The binder in this story covered a mostly helical surface of phosphofructokinase from Prochlorococcus, where aromatic and other hydrophobic side chains lay among charged and polar ones, next to a short loop. It was a nanobody of 113 residues, and it met the target with its framework as well as its three CDR loops.

The target sequence: MKIVHLVISGLFAIMLWWQYPVLASEEIEFKTYMNSWNENIEKASRYLKEAEAEFKRGDELQGCVKQRQAAKYGIKGTESLIKAFEISESTSDLSNIQSGLDKWKELRDFC

The starting nanobody: EVQLVESGGGVVQPGGSLRLSCVASRIGYSLNVVAWYRQTPGNQRDWLATIFTKGKTYYADSVKGRFTVSRDNAKNTVYLQMNSLRPEDTALYYCRDLSQIYWGQGTLVTVSS

Modelled complex:
Amino acid sequence: MKIVHLVISGLFAIMLWWQYPVLASEEIEFKTYMNSWNENIEKASRYLKEAEAEFKRGDELQGCVKQRQAAKYGIKGTESLIKAFEISESTSDLSNIQSGLDKWKELRDFC
Amino acid sequence: EVQLVESGGGVVQPGGSLRLSCVASRIGYSLNVVAWYRQTPGNQRDWLATIFTKGKTYYADSVKGRFTVSRDNAKNTVYLQMNSLRPEDTALYYCRDLSQIYWGQGTLVTVSS
Repeated sequence: MKIVHLVISGLFAIMLWWQYPVLASEEIEFKTYMNSWNENIEKASRYLKEAEAEFKRGDELQGCVKQRQAAKYGIKGTESLIKAFEISESTSDLSNIQSGLDKWKELRDFC
Repeated sequence: EVQLVESGGGVVQPGGSLRLSCVASRIGYSLNVVAWYRQTPGNQRDWLATIFTKGKTYYADSVKGRFTVSRDNAKNTVYLQMNSLRPEDTALYYCRDLSQIYWGQGTLVTVSS
């Protein structure tokens, strides 16, 4: 058998490697962090609504359980959003997002 | 709390174009970093595009080259120009200020033959 099959496979692999430039990774990472933000903040919003309902009923124990769950997801989501902003190198836009992170931590620690 | 108000949706043929607008619900609120999303029934909202206060933009692969996000800070408005629309672009479209947590009602885009 001739070695022609190995040479063709090697050239194809080199062409595929050349077509894997790291140039596209910024947008892929940004999308990943944006999707994580959206998923976690939807969960946080749901748990906040539940916590509010429990507090209105006078059930402070369950209100705090739900509030800590909301803060858990709010922190995780907001950390993802911060990473997305760091990818963009837009540090001037971070101050409002950092304040949101601090607010989630305060909600967690209040209970 | 500030919600954003989406407008400009409608019914178009495949290959058509629409321009969506995004404004704040509260007078005096300056839009920060804004992202566009869309949602089909039974699914989570999908991220489409983000525009930063100084104009840097990012796009999801599904819309890159067809959709353009832009802003006019003097009008406090963000736009989504949607070109080469396809039936799979049919969805409820939302904008969101990423410093806020609430969603607006969205604007419906229907692409049908």

Residues are numbered sequentially along each chain, not by an antibody scheme. All structures and binding outcomes here were computed, and none was measured. Each step changed the best design so far, called the reference.

## Step 1: positions 35 and 96

The first step changed the binder's A to K at position 35 in CDR1 and R to V at position 96 in CDR3. A35 had grazed target M34, and R96 had grazed target W37, N38 and I41.

With both changes, binding was expected to fall far below that of the reference. No reliable bound arrangement emerged. A long, charged lysine may not have fitted where alanine sat, though losing the arginine could equally have been responsible.

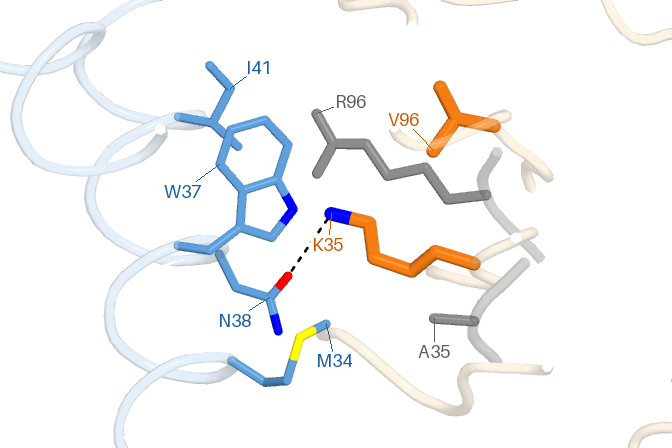
A to K at 35 and R to V at 96, with old side chains gray, new ones orange, and target M34, W37, N38 and I41 blue. These views use one predicted model apiece and draw its polar contacts as dashes; the discussion ignores those that don't recur across predictions.

## Step 2: positions 53 and 58

Next came two CDR2 changes, T to Y at position 53 and Y to G at position 58. T53 had rested against target D93 and hydrogen-bonded to it. Y58 had hydrogen-bonded to target E26 while lying against F30 and S88.

The prediction placed this pair far below the reference, with no dependable pose. Removing the whole side chain at 58 was a plausible cause, but the added bulk at 53 could not be ruled out.

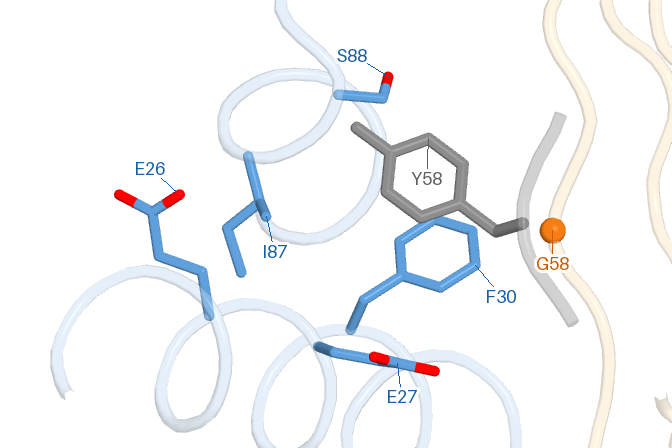
Y to G at 58, with target E26, F30 and S88.

## Step 3: position 52

This step changed F to Y at position 52 in CDR2. The phenylalanine had nestled among target F30, F85, S88 and S90.

The predicted effect was much weaker binding, and the nanobody could not be placed with confidence. Tyrosine adds only a hydroxyl, so this partly aromatic pocket probably lacked the room or a hydrogen-bond partner for it.

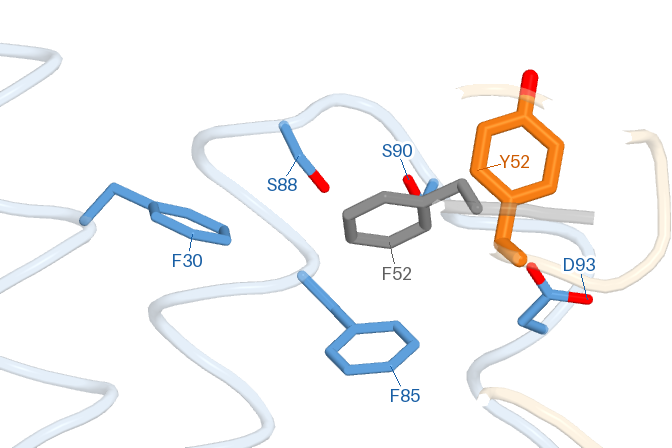
F to Y at 52, among target F30, F85, S88 and S90.

## Step 4: position 52 again

The same ring, seated against target F30 and F85, was changed from F to H at position 52.

The histidine version was predicted to stick far less well than the reference. Its pose was uncertain too. Histidine is smaller and more polar, which suggested that the pocket favored a fully nonpolar ring.

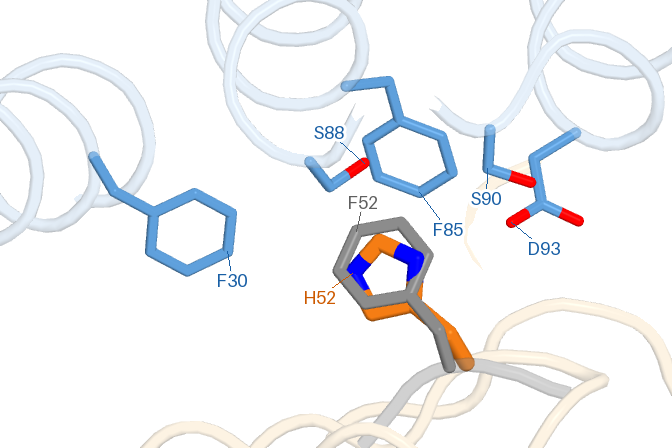
F to H at 52, among target F30, F85, S88 and S90.

## Step 5: positions 98 and 101

CDR3 received L to R at position 98 and I to V at position 101. L98 had pressed against target M34, L81 and F85, while I101 had only brushed target S45.

The computed verdict was strongly detrimental, and no trustworthy complex came out. The likelier culprit was arginine's charge in a hydrophobic patch, although neither change was tested alone.

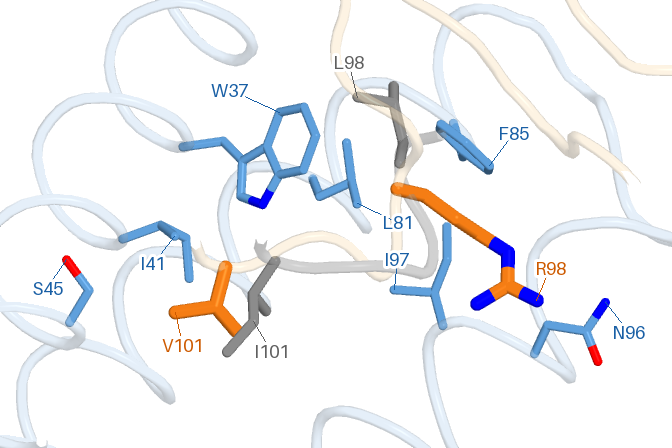
L to R at 98 and I to V at 101, with target S45, L81 and F85.

## Step 6: position 53

Here the change was T to K at position 53, replacing the CDR2 threonine that hydrogen-bonded to target D93.

Binding was expected to stay about level with the reference, so the change was not kept. The lysine found no lasting contact, even with an aspartate nearby. The threonine's contacts were apparently dispensable.

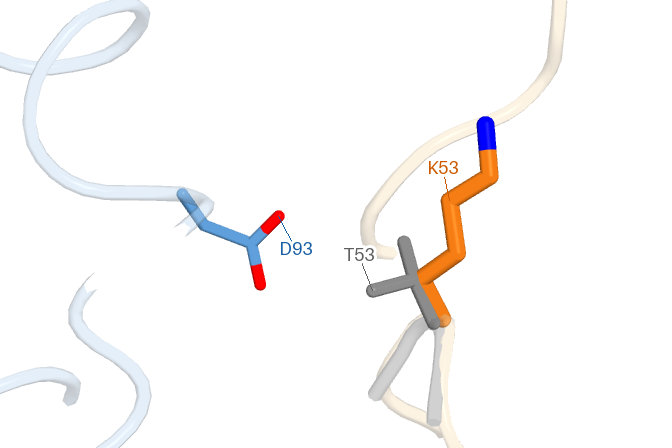
T to K at 53, with target D93.

## Step 7: position 32

In CDR1, the change was N to Y at position 32. The asparagine had skimmed target D93 and N96.

Modelling put the variant roughly level with the reference, which stayed in place. The tyrosine lay against target F85, D93 and I97 and hydrogen-bonded to the D93 backbone, but binder K56 lost its salt bridge to target E26. Gain and loss may have cancelled.

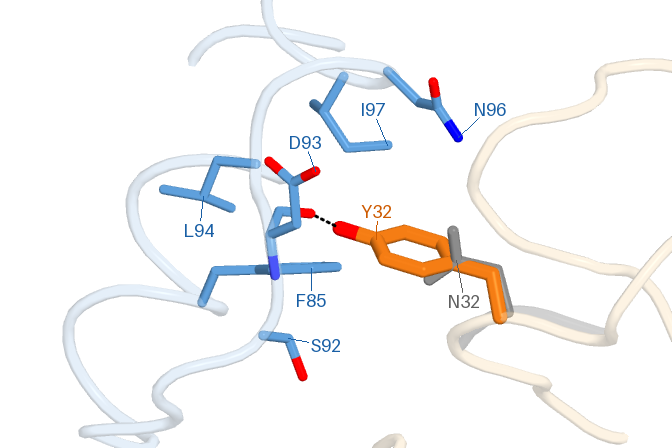
N to Y at 32, with target F85, D93 and I97.

## Step 8: positions 59 and 98

This step paired Y to W at position 59 in CDR2 with L to R at position 98. Y59 had scarcely reached target E27, whereas L98 had sat on the target's M34, L81 and F85.

The modelled effect was a steep drop in binding, without a credible pose. Both variants carrying arginine at 98 had now fared badly, which strengthened the suspicion against it without isolating it.

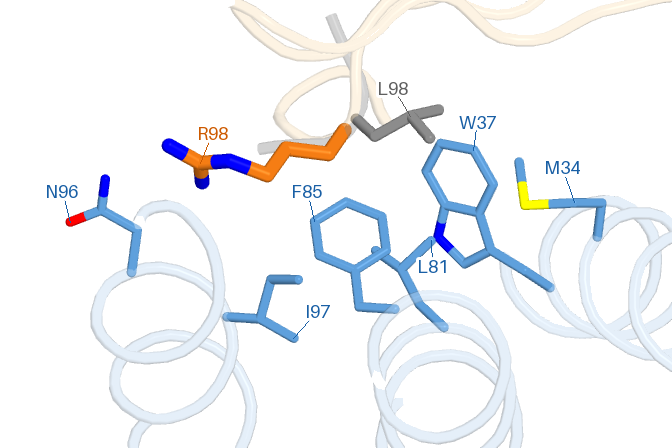
L to R at 98, with target M34, L81 and F85.

## Step 9: position 54

The next change was K to L at position 54, a CDR2 residue in glancing contact with target S92.

The leucine version was predicted to stick about as well as the reference and was set aside. It made no consistent contact, so this position probably contributed little.

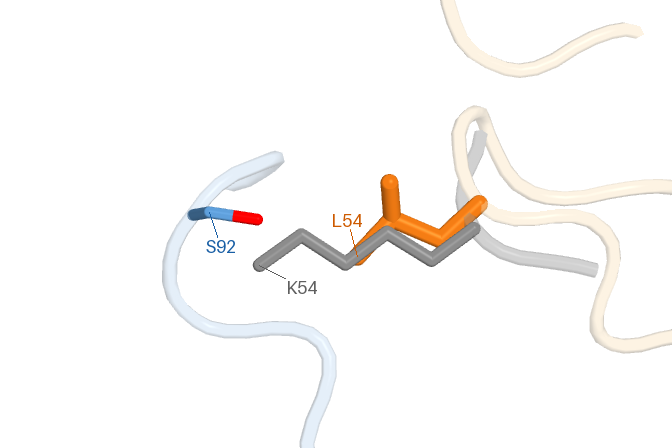
K to L at 54, with target S92.

## Step 10: position 99

In CDR3, S to T at position 99 added a methyl group to a residue that had leaned on target N96.

The change was computed to be inconsequential and was not adopted. Threonine leaned on target I97 instead, and binder T53 stopped packing against target D93, apparently for no net gain.

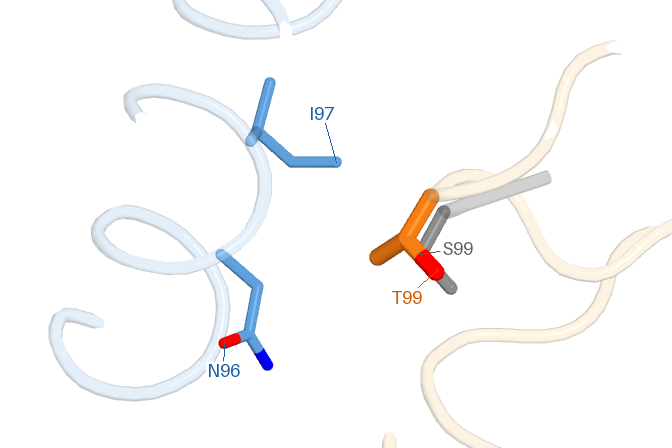
S to T at 99, with target N96 and I97.

## Step 11: positions 33 and 52

V to W at position 33 in CDR1 came with F to Y at position 52. V33 had contacted target F85 and D93, and F52 had filled its pocket by target F30 and F85.

Binding was expected to decrease relative to the reference, still the starting design. The drop was milder than with tyrosine alone, but there was no reliable structure to explain why.

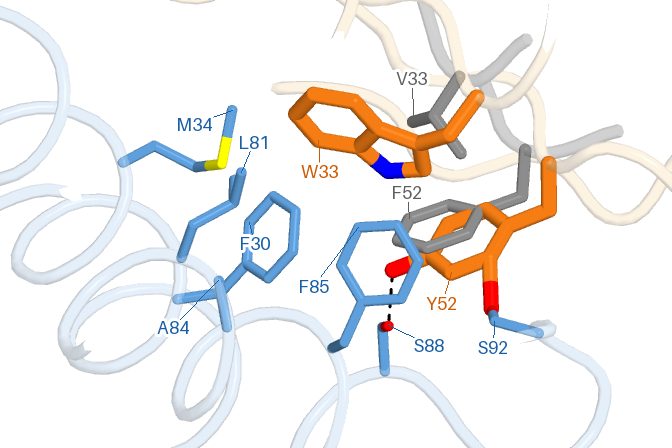
F to Y at 52 and V to W at 33, with target F30, M34, F85 and S88.

## Step 12: positions 33 and 100

This step combined V to A at position 33 with Q to T at position 100 in CDR3. The valine had touched target F85 and D93, and the glutamine had no regular partner.

The prediction ranked the pair far above the reference, and it became the new reference. A33 kept only the contact with target F85, and T100 grazed target W37. Elsewhere, binder N32 gained a hydrogen bond to the backbone of target D93, and binder K56 settled against target S88. A smaller residue at 33 may have let the loops seat better, but neither change could be credited alone.

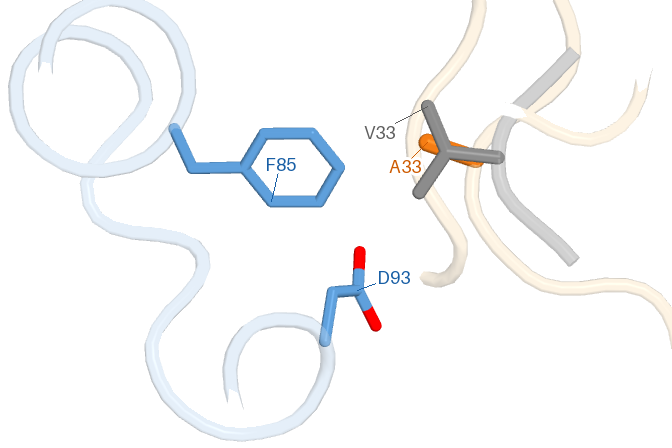
V to A at 33, with target F85 and D93.

## Step 13: position 99 again

S to T at position 99 was repeated on the new reference, where the serine only brushed target N96 and I97.

This time the predicted effect was weaker binding, and serine stayed. Threonine packed against both target residues, but binder N32 lost its hydrogen bond to the target's D93 backbone. The extra methyl may have disturbed a bond that had not been there to lose in step 10.

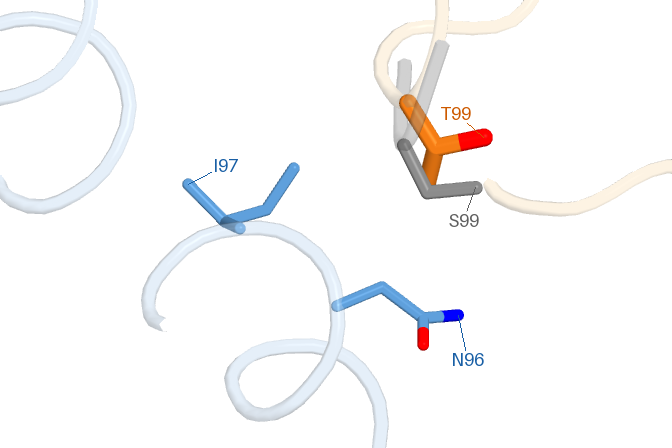
S to T at 99, beside target N96 and I97.

## Step 14: position 59

Y to F at position 59 removed the hydroxyl from a CDR2 residue that now lightly touched target K31.

This binder was predicted to stick better than the reference and took its place. Phenylalanine touched target K31 just as lightly, and binder R45 lost its salt bridge to target E42. The contacts did not explain the gain.

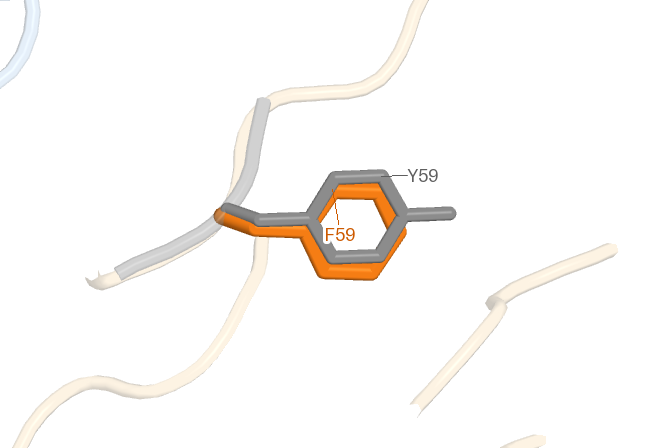
Y to F at 59, with no target residue near enough to draw.

## Step 15: positions 52 and 59

F to L at position 52 was joined by F to M at position 59. F52 had contacted target F30, F85, S88 and S90, and F59 had skimmed target K31.

The computed verdict was detrimental, and both changes were dropped. L52 reached only target F85, while the M59 backbone hydrogen-bonded to target E27. Among other shifts, binder R45 regained its salt bridge and binder D61 lost one to target K31. Leucine probably underfilled the pocket, though methionine may have shared the blame.

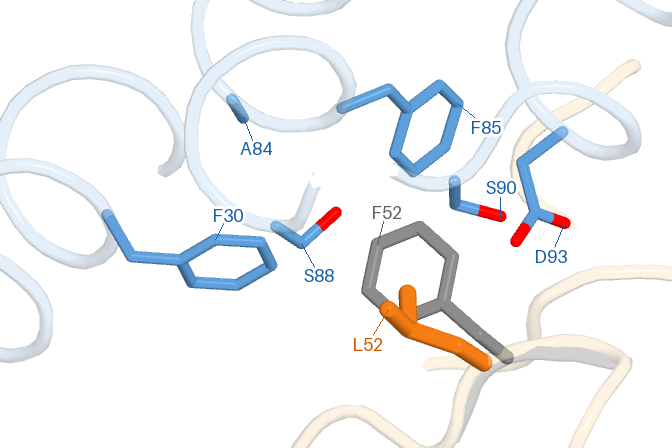
F to L at 52, among target F30, F85, S88 and S90.

## Step 16: position 50

In CDR2, T to A at position 50 shortened a side chain that had packed against target F30.

Binding was expected to increase over the reference, and the change was carried forward. Alanine hardly touched target F30. Binder N32 gained packing on target F85 and binder S99 on target I97, while binder L98 slipped off target M34. Trimming a branched, polar residue beside an aromatic ring may have let the interface settle more comfortably.

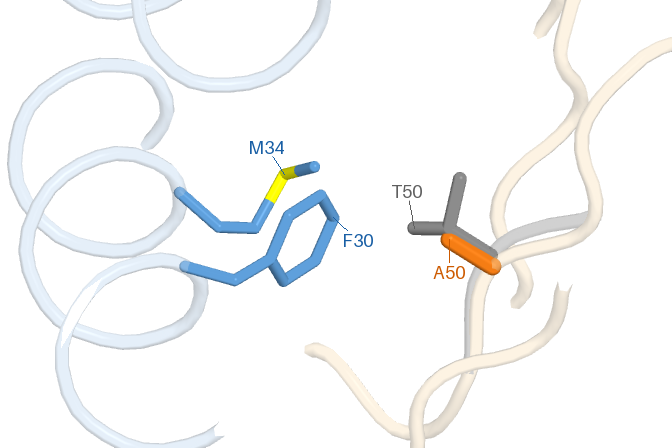
T to A at 50, with target F30 and M34.

## Step 17: positions 58 and 101

This step made Y to F at position 58 and I to F at position 101. Y58 had hydrogen-bonded to target E26 and lain against F30 and S88. I101 by now rested on target W37 and I41.

Modelling placed the pair far below the reference. F58 kept the packing but could not make the hydrogen bond, F101 held only target W37, and binder S99 lost its packing on target I97. The missing hydroxyl, a poorer fit at 101, or both could have caused the drop.

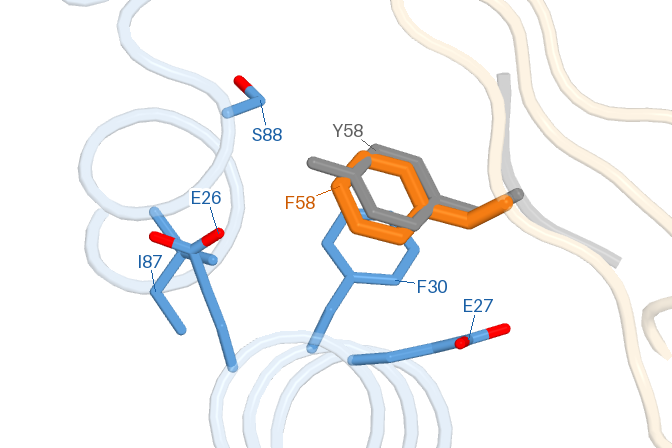
Y to F at 58, with target E26, F30 and S88.

## What this target wanted

The best design came from step 16 and was predicted to bind far better than the start. It carried V to A at position 33, T to A at position 50, Y to F at position 59 and Q to T at position 100.

Its sequence: EVQLVESGGGVVQPGGSLRLSCVASRIGYSLNAVAWYRQTPGNQRDWLAAIFTKGKTYFADSVKGRFTVSRDNAKNTVYLQMNSLRPEDTALYYCRDLSTIYWGQGTLVTVSS

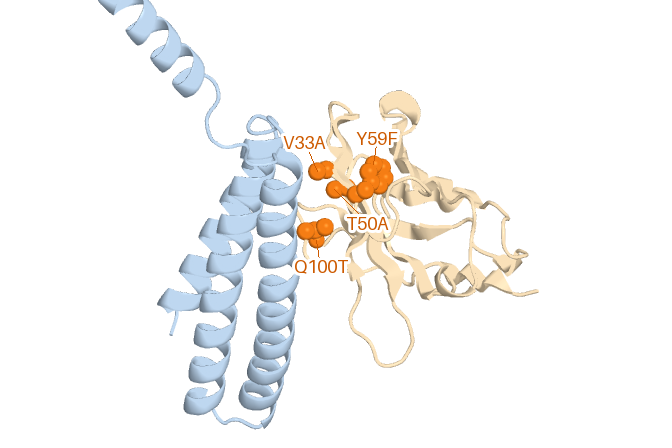
The final complex, with the target pale blue, the binder pale orange and the side chains that differ from the start as orange spheres.

The predictions favored a hydrophobic center, with binder W47, F52 and L98 together covering target F30, M34, L81 and F85. Phenylalanine at 52 had the clearest support, since both polar rings were heavily penalized when tried alone. Tyrosine at 58, bonded to target E26, and aliphatic residues at 98 and 101 also looked important, though only from paired changes. Around this center, binder K56, D61 and K64 formed salt bridges with target E26, K31 and E27, respectively. Like W47, those three were never varied.

The favored designs had small side chains at binder positions 33 and 50, phenylalanine at 59, serine at 99 and threonine at 100, and they kept binder N32 bonded to the target backbone. Positions 53 and 54 each tolerated a swap without benefit. The predictions argued against a polar or smaller residue at 52 and, less certainly, against a positive charge at 98 or the loss of the hydroxyl at 58.